Nanobody variants against a Streptomyces DUF1877 family protein

Target, the DUF1877 family protein: MSIEFVMRSISLDIYRRVKAGELVYGQIAESDAVGKDWGILAHILKNGEAQGAPPLAALAIIGGQRLEEEEDADYGGTRVLGPEEVERISRELDFLTVGEIERRYATLDFSGVYGAEGSLPASPLDDFLAAFEELRDFYRAAAECGGAMMVWLG

Starting nanobody, numbered sequentially rather than by an antibody scheme: QVQLQESGGGLVQPGGSLRLSCAASGSTDGIAAFGWYRQAPGKQREQVATIAKSGRIRYADSVKGRFTISRDNAKNTVYLQMNSLKPEDTAVYYCNAAYFDDFGILQRSWGQGTQVTVSS

Here is the predicted structure of the unmutated complex.
Amino acid sequence: MSIEFVMRSISLDIYRRVKAGELVYGQIAESDAVGKDWGILAHILKNGEAQGAPPLAALAIIGGQRLEEEEDADYGGTRVLGPEEVERISRELDFLTVGEIERRYATLDFSGVYGAEGSLPASPLDDFLAAFEELRDFYRAAAECGGAMMVWLG
Amino acid sequence: QVQLQESGGGLVQPGGSLRLSCAASGSTDGIAAFGWYRQAPGKQREQVATIAKSGRIRYADSVKGRFTISRDNAKNTVYLQMNSLKPEDTAVYYCNAAYFDDFGILQRSWGQGTQVTVSS
């Protein structure tokens, strides 16, 4: 059983209504997602364990404002990012090179990170390069469309 | 649902040019962006160029100055003019449209792809 990262871009109108508590938007069929590789990828995007505000690129996975949850802790991980946040995150993801992702994969300590075996990722580098490129491309598409983002772990 | 049909691929010599076209049909009112992506054998699919409804354009660094994306909103068609082609441009090229559906959720539709081969 794996925990997967799911992301969905929503229009500005839906974002405003969800954030205002005027619309409860259920989790439906997800778009292309990072899947189970989110933990290692988030650690890479943070460039290790951060002692403060995480870098903007890491907010693609761990950022956003939690929605008000009235009944189900399983949805307590649902977070929203506004269009301005999505645009800033997209620019930061575009700044990161594949070479920098490779360097971090090879040098960071992953002890205690979801998806690690000891201090190392359980999956090979190519899985995280693919996950990074999908994350970047989806945020870029959302930013180009003026969209917000809903994210959750499930 | 948005359907996409690419055309214009083929075999060309290094230094040559091709123009790809992608026509969108179906529920096209909500298309917010078009893109061209490519995938070479054994490699990950990569973004080549995008053009948003706002007119914002982006290019991969590897194609800047050689490729030009444009769109005709009246025809719901996006174009990729590829000049100064190199062997490393050889790939299947995919058209992509990003749109918000009736529920306000971003969807992406993909074409079938068109082969571009640059070979001497």

All structures and binding effects described here were computed, and none should be taken as an experimental result.

1. The predicted outcome of A33V+R58N was a more stable complex than the starting design formed. In CDR1, A33 had only grazed target E144 and C145, whereas the larger, branched V33 packed against E144. In CDR2, R58 had formed a salt bridge with target D94 but also lay near the like charge of target R140. Neutral N58 made no persistent contact, and framework Q47 stopped packing against target R140. Closer packing and relief of repulsion may have outweighed these losses, though neither mutation was tested alone. This variant became the parent.

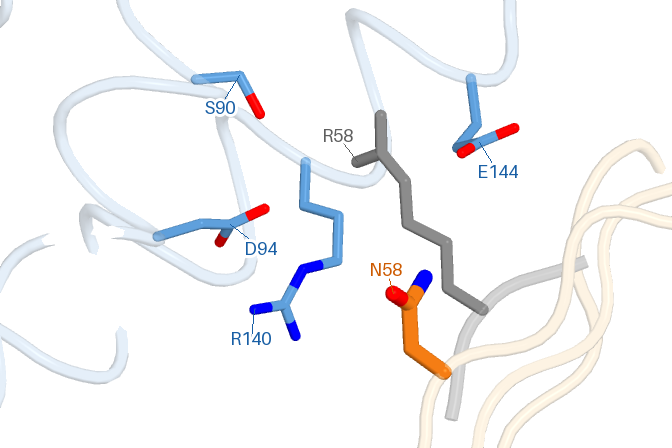
Binder mutation R58N beside target S90, D94, R140 and E144, with the old side chain in gray, the new one in orange and target residues in blue. In every panel, a dashed line is a polar contact in that particular model; the description keeps to bonds found in a majority of the models.

2. For F100W+R108K, the predicted binding outlook was strongly negative. The variant could not be placed reliably on the target. In the parent's CDR3, F100 packed against target I10, S11, C145 and G147, and R108 formed a salt bridge with target E134. Tryptophan may have been too large for the space around the phenyl ring, while lysine kept the charge but offered fewer hydrogen-bonding options. The parent was retained.

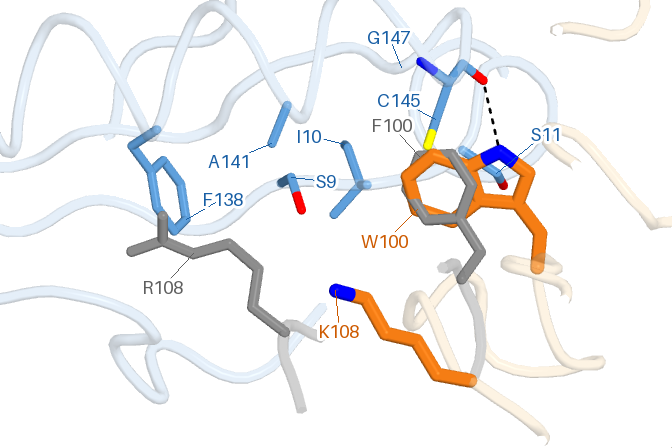
Binder mutations F100W+R108K with target S9, I10, S11, F138, A141, C145 and G147.

3. The model indicated severely impaired binding for F100Y+L106R, and gave no dependable binding geometry. In the parent, CDR3 residue L106 made a backbone-to-backbone hydrogen bond with target S9 and packed against target S9, F138, A141, A142 and C145. Arginine would bring a charge into this mostly nonpolar patch, and tyrosine would add a hydroxyl where F100 was already closely packed. Either could have been costly, and neither was kept.

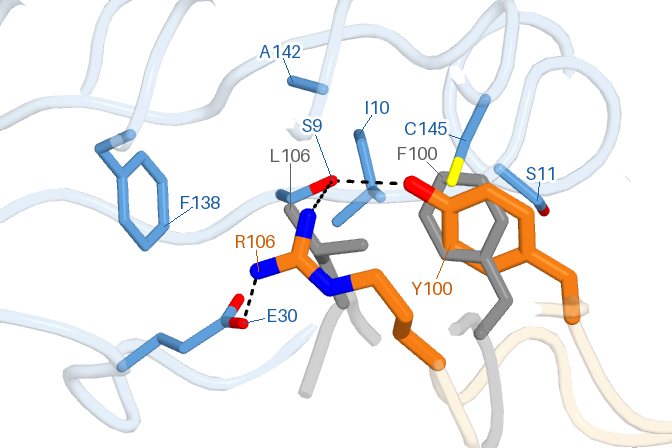
Binder mutations F100Y+L106R with target S9, I10, S11, E30, F138, A142 and C145.

4. S54R+G104I pushed predicted binding sharply downward, leaving the binder's position uncertain. S54 in CDR2 had only brushed target E144, but G104 in CDR3 had hydrogen-bonded to target S11, backbone to backbone. Glycine permits turns and close approaches that a branched isoleucine does not, so disruption of this pairing was a plausible cause. An effect of the long, charged R54 could not be excluded. The parent stayed unchanged.

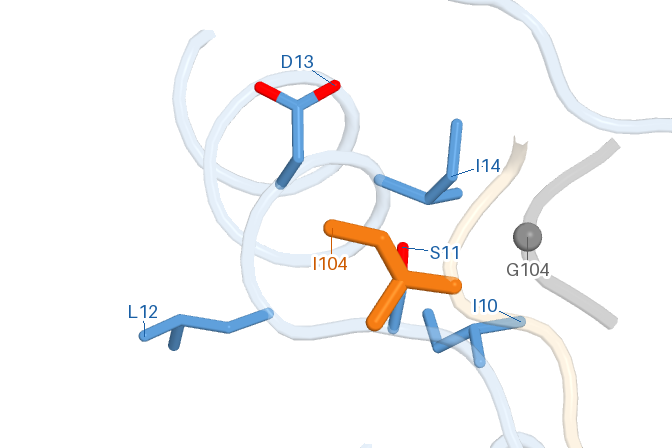
Binder mutation G104I, overlaid on the parent's pose, with target I10, S11, L12, D13 and I14.

5. R56E+F100G was predicted to destabilize the complex greatly, and no credible docked structure emerged. In the parent, R56 in CDR2 packed against target E144 and formed a salt bridge with it, although it also sat near target R91. Glutamate might have suited R91, but it would have put a like charge beside E144. Glycine at binder position 100 removed the entire ring that had bridged the target's strand and the end of its helix. The variant was discarded.

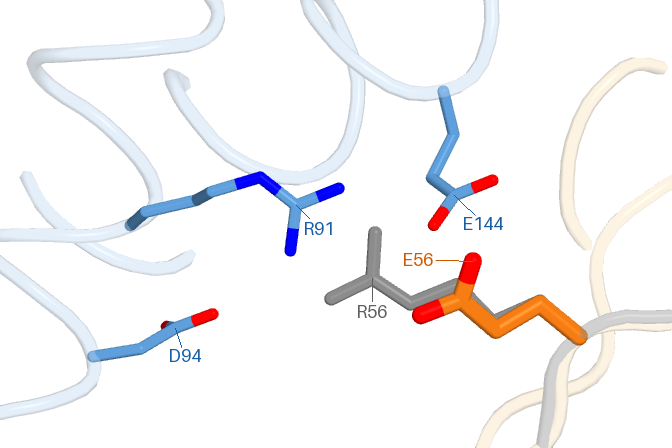
Binder mutation R56E, overlaid on the parent's pose, with target R91, D94 and E144.

6. The binding outlook for T50S+S54D, both in CDR2, was likely positive. T50 had no persistent contact in the parent, whereas S50 hydrogen-bonded to target E144. D54 gave up the faint contact of S54 with that residue and made no stable replacement. Nearby, V33 added packing against target C145, R56 exchanged its salt bridge with target E144 for a hydrogen bond to that residue's backbone, and Q47 lost its hydrogen bond to target R140. The smaller serine may have let this region settle more favorably, but the contacts did not reveal what D54 contributed. Both mutations were carried into the new parent.

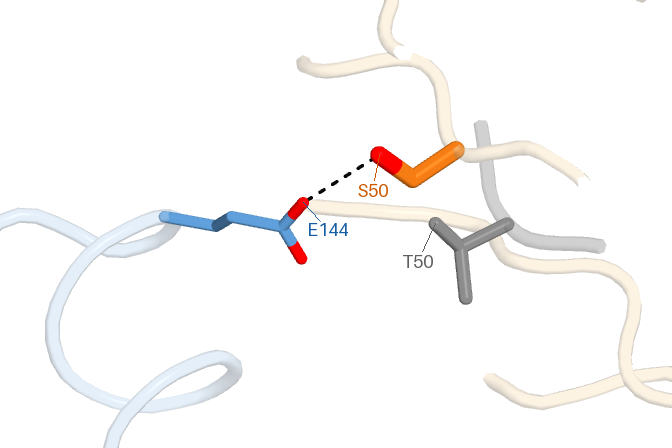
Binder mutation T50S with target E144.

7. The model predicted improved binding for A32L+L106F. In CDR1, L32 packed against target C145, as alanine had. F106 kept the backbone hydrogen bond to target S9 and the same packing partners as leucine: target S9, F138, A141, A142 and C145. The larger hydrophobic side chains may have filled these sites more completely. New contacts also appeared farther along the target helix, where framework Y37 hydrogen-bonded to target D137, framework Q44 packed against target A130, and R108 formed a salt bridge with target D137. The pair was adopted, making this variant the parent.

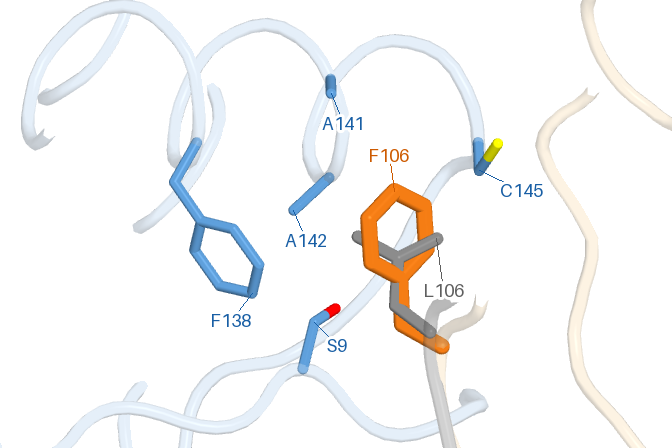
Binder mutation L106F with target S9, F138, A141, A142 and C145.

8. L32F+I105A drove predicted binding steeply downward, with no trustworthy placement on the target. L32 had packed against target C145, and I105 in CDR3 against target R8. A rigid aromatic ring may have crowded the first site, while alanine would have removed most of the nonpolar surface that lay against the arginine. The two effects could not be separated, and the parent was kept.

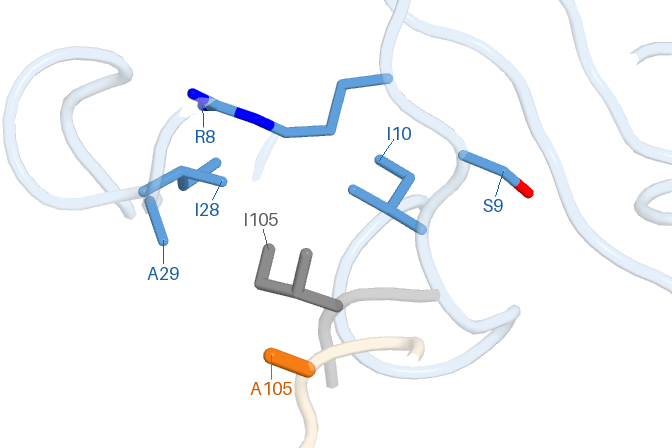
Binder mutation I105A, overlaid on the parent's pose, with target R8, S9, I10, I28 and A29.

9. The computed outcome of L32A+N58K was a less stable complex. Binder A32 still packed against target C145, and K58, like N58, only grazed target E144. R108 gained a salt bridge with target D32, so the contacts alone did not explain the decline. Alanine offered less packing surface than leucine, and lysine restored a positive charge where R58 had once lain near target R140; either might have contributed. The parent kept L32 and N58.

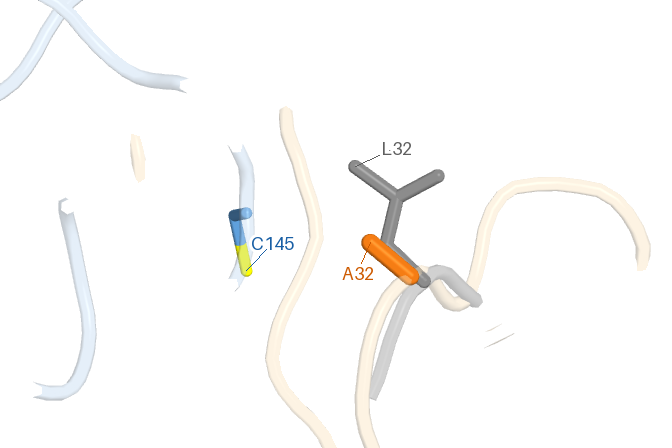
Binder mutation L32A with target C145.

10. For L32P+S50T, the computed binding outlook was strongly negative. P32 lost steady contact with target C145, while T50 preserved the hydrogen bond to target E144. R56 gained a salt bridge with target E87, but three framework contacts disappeared: Y37 with target D137, Q44 with target A130, and Q47 with target E144. Proline restricts the backbone and may have reshaped CDR1, shifting the binder as a whole, although the extra methyl group of threonine could also have played a part. Neither mutation was carried forward.

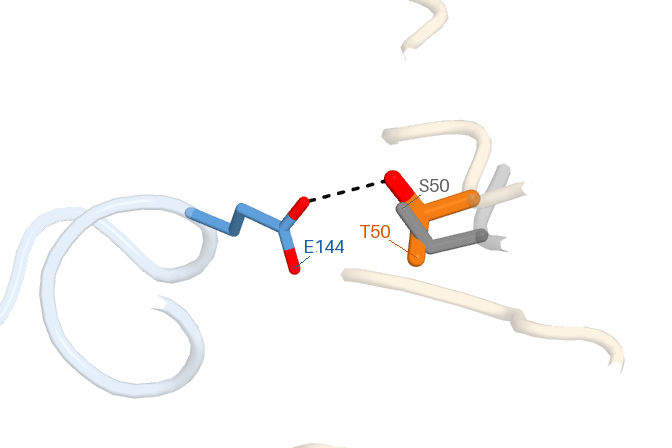
Binder mutation S50T with target E144.

11. The model indicated impaired binding for L32H+F106L. H32 still packed against target C145, and L106 retained the backbone hydrogen bond and all the packing partners of F106. Elsewhere, framework R45 gained a salt bridge with target E133, Q47 packed against target R140, and R108 switched its salt bridge from target D137 to E134. The contacts of Y37 with target D137 and Q44 with target A130 were lost. These two had first appeared with L32 and F106, suggesting that the pair helped seat the framework against the helix. The parent was retained.

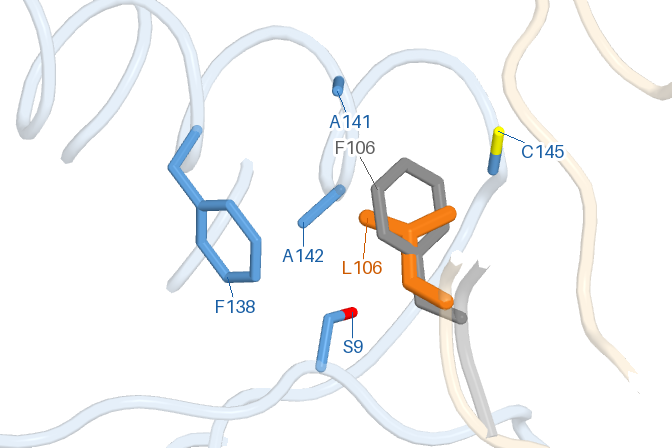
Binder mutation F106L with target S9, F138, A141, A142 and C145.

12. L32F+R108Y sent predicted binding far downward, and the complex could not be modelled with confidence. In the parent, R108 formed a salt bridge with target D137 and packed against target A141. Tyrosine could offer packing but no positive charge. This was also the second variant with F32 to lose a reliable pose, consistent with crowding beside target C145, though each had carried another mutation. The variant was dropped.

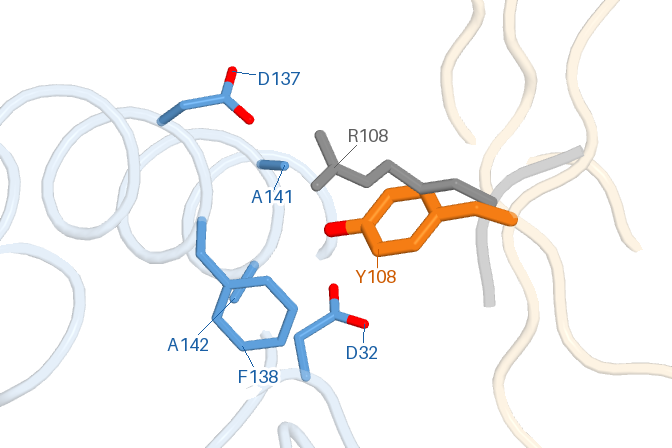
Binder mutation R108Y, overlaid on the parent's pose, with target D32, D137, F138, A141 and A142.

13. The predicted outcome of F100Y+R108E was a heavily destabilized complex with no well-defined arrangement. Glutamate would have replaced the attraction between R108 and target D137 with repulsion. Tyrosine again added a hydroxyl to the ring that packed against target I10, S11, C145 and G147. Both were plausible liabilities, and the parent remained in place.

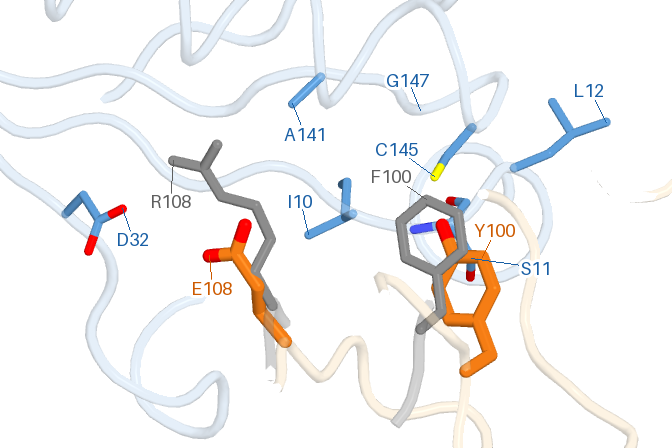
Binder mutations F100Y+R108E, overlaid on the parent's pose, with target I10, S11, L12, D32, A141, C145 and G147.

14. The modelled binding outlook for V33I+R56T was strongly negative. I33 packed against target E144 and C145, as valine had. The shorter T56 lost the hydrogen bond that R56 had made to the backbone of target E144, and Q47 lost its hydrogen bond to the same residue. A weakened polar network around E144 was a likely cause, although the extra bulk of isoleucine may have helped disturb it. Neither mutation was kept.

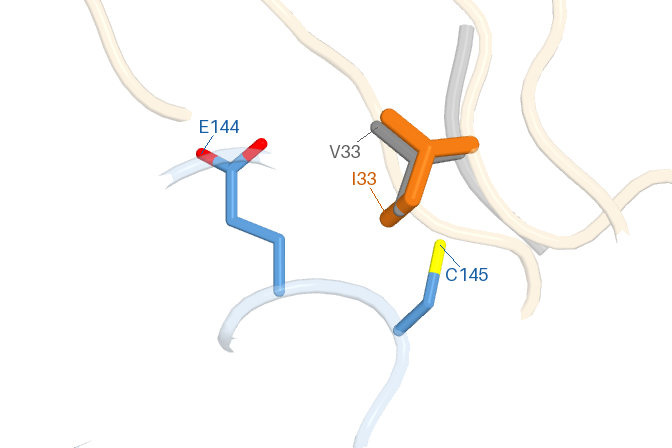
Binder mutation V33I with target E144 and C145.

15. The model predicted severely impaired binding for F100G+F106M and found no convincing bound structure. Both parent rings had packed against target C145, with F100 also reaching target I10, S11 and G147, and F106 reaching target S9, F138, A141 and A142. Glycine removed one ring, and flexible methionine replaced the other, probably stripping away much of the hydrophobic core of the interface. The parent was retained.

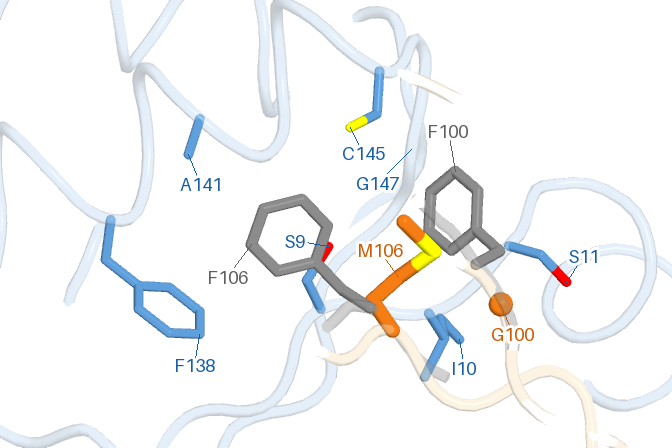
Binder mutations F100G+F106M with target S9, I10, S11, F138, A141, C145 and G147.

The best design overall was variant 7, which carried A32L+A33V+T50S+S54D+R58N+L106F. Its interface was modelled with confidence, and its predicted binding was far better than that of the starting nanobody.

Final sequence: QVQLQESGGGLVQPGGSLRLSCAASGSTDGILVFGWYRQAPGKQREQVASIAKDGRINYADSVKGRFTISRDNAKNTVYLQMNSLKPEDTAVYYCNAAYFDDFGIFQRSWGQGTQVTVSS

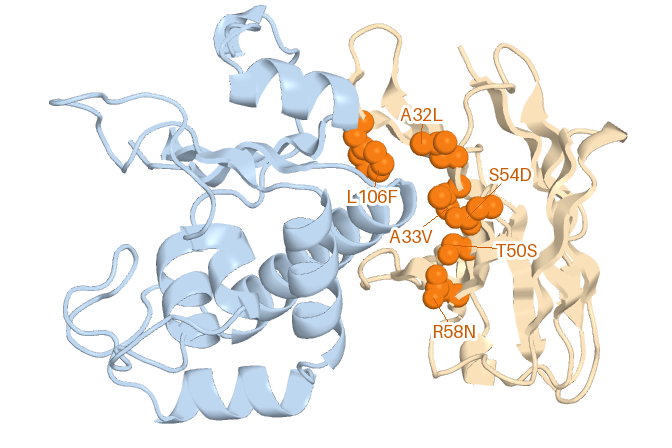
The whole final complex, with the target in pale blue, the binder in pale orange and side chains that differ from the start as orange spheres.

Taken together, the predictions favored a binder whose CDR3 paired with the target's backbone, through F106 to target S9 and G104 to target S11, and set two phenyl rings between that segment and the target helix ending at C145. F100 appeared especially important: every variant with tryptophan, tyrosine or glycine there lost a reliable pose, though always alongside a second mutation. Position 106 accommodated leucine, but the best design had phenylalanine. Aliphatic side chains completed the packing, with L32 and V33 against target C145 and I105 against target R8.

Around that core, the predictions favored hydrogen-bond donors for target E144, supplied by Q47, S50 and the long R56. Target D137 was met by Y37 and the positively charged R108, and Q44 lay against target A130 and E133. Neutral N58 and acidic D54 were part of the favored design without a clear contact role.

The models argued against bulk at binder position 104, charge at 106, proline or a ring at 32, shortening of 56 or 105, positive charge at 58, and replacement of R108. Since all mutations were tested in pairs, these preferences remained inferences about the individual positions.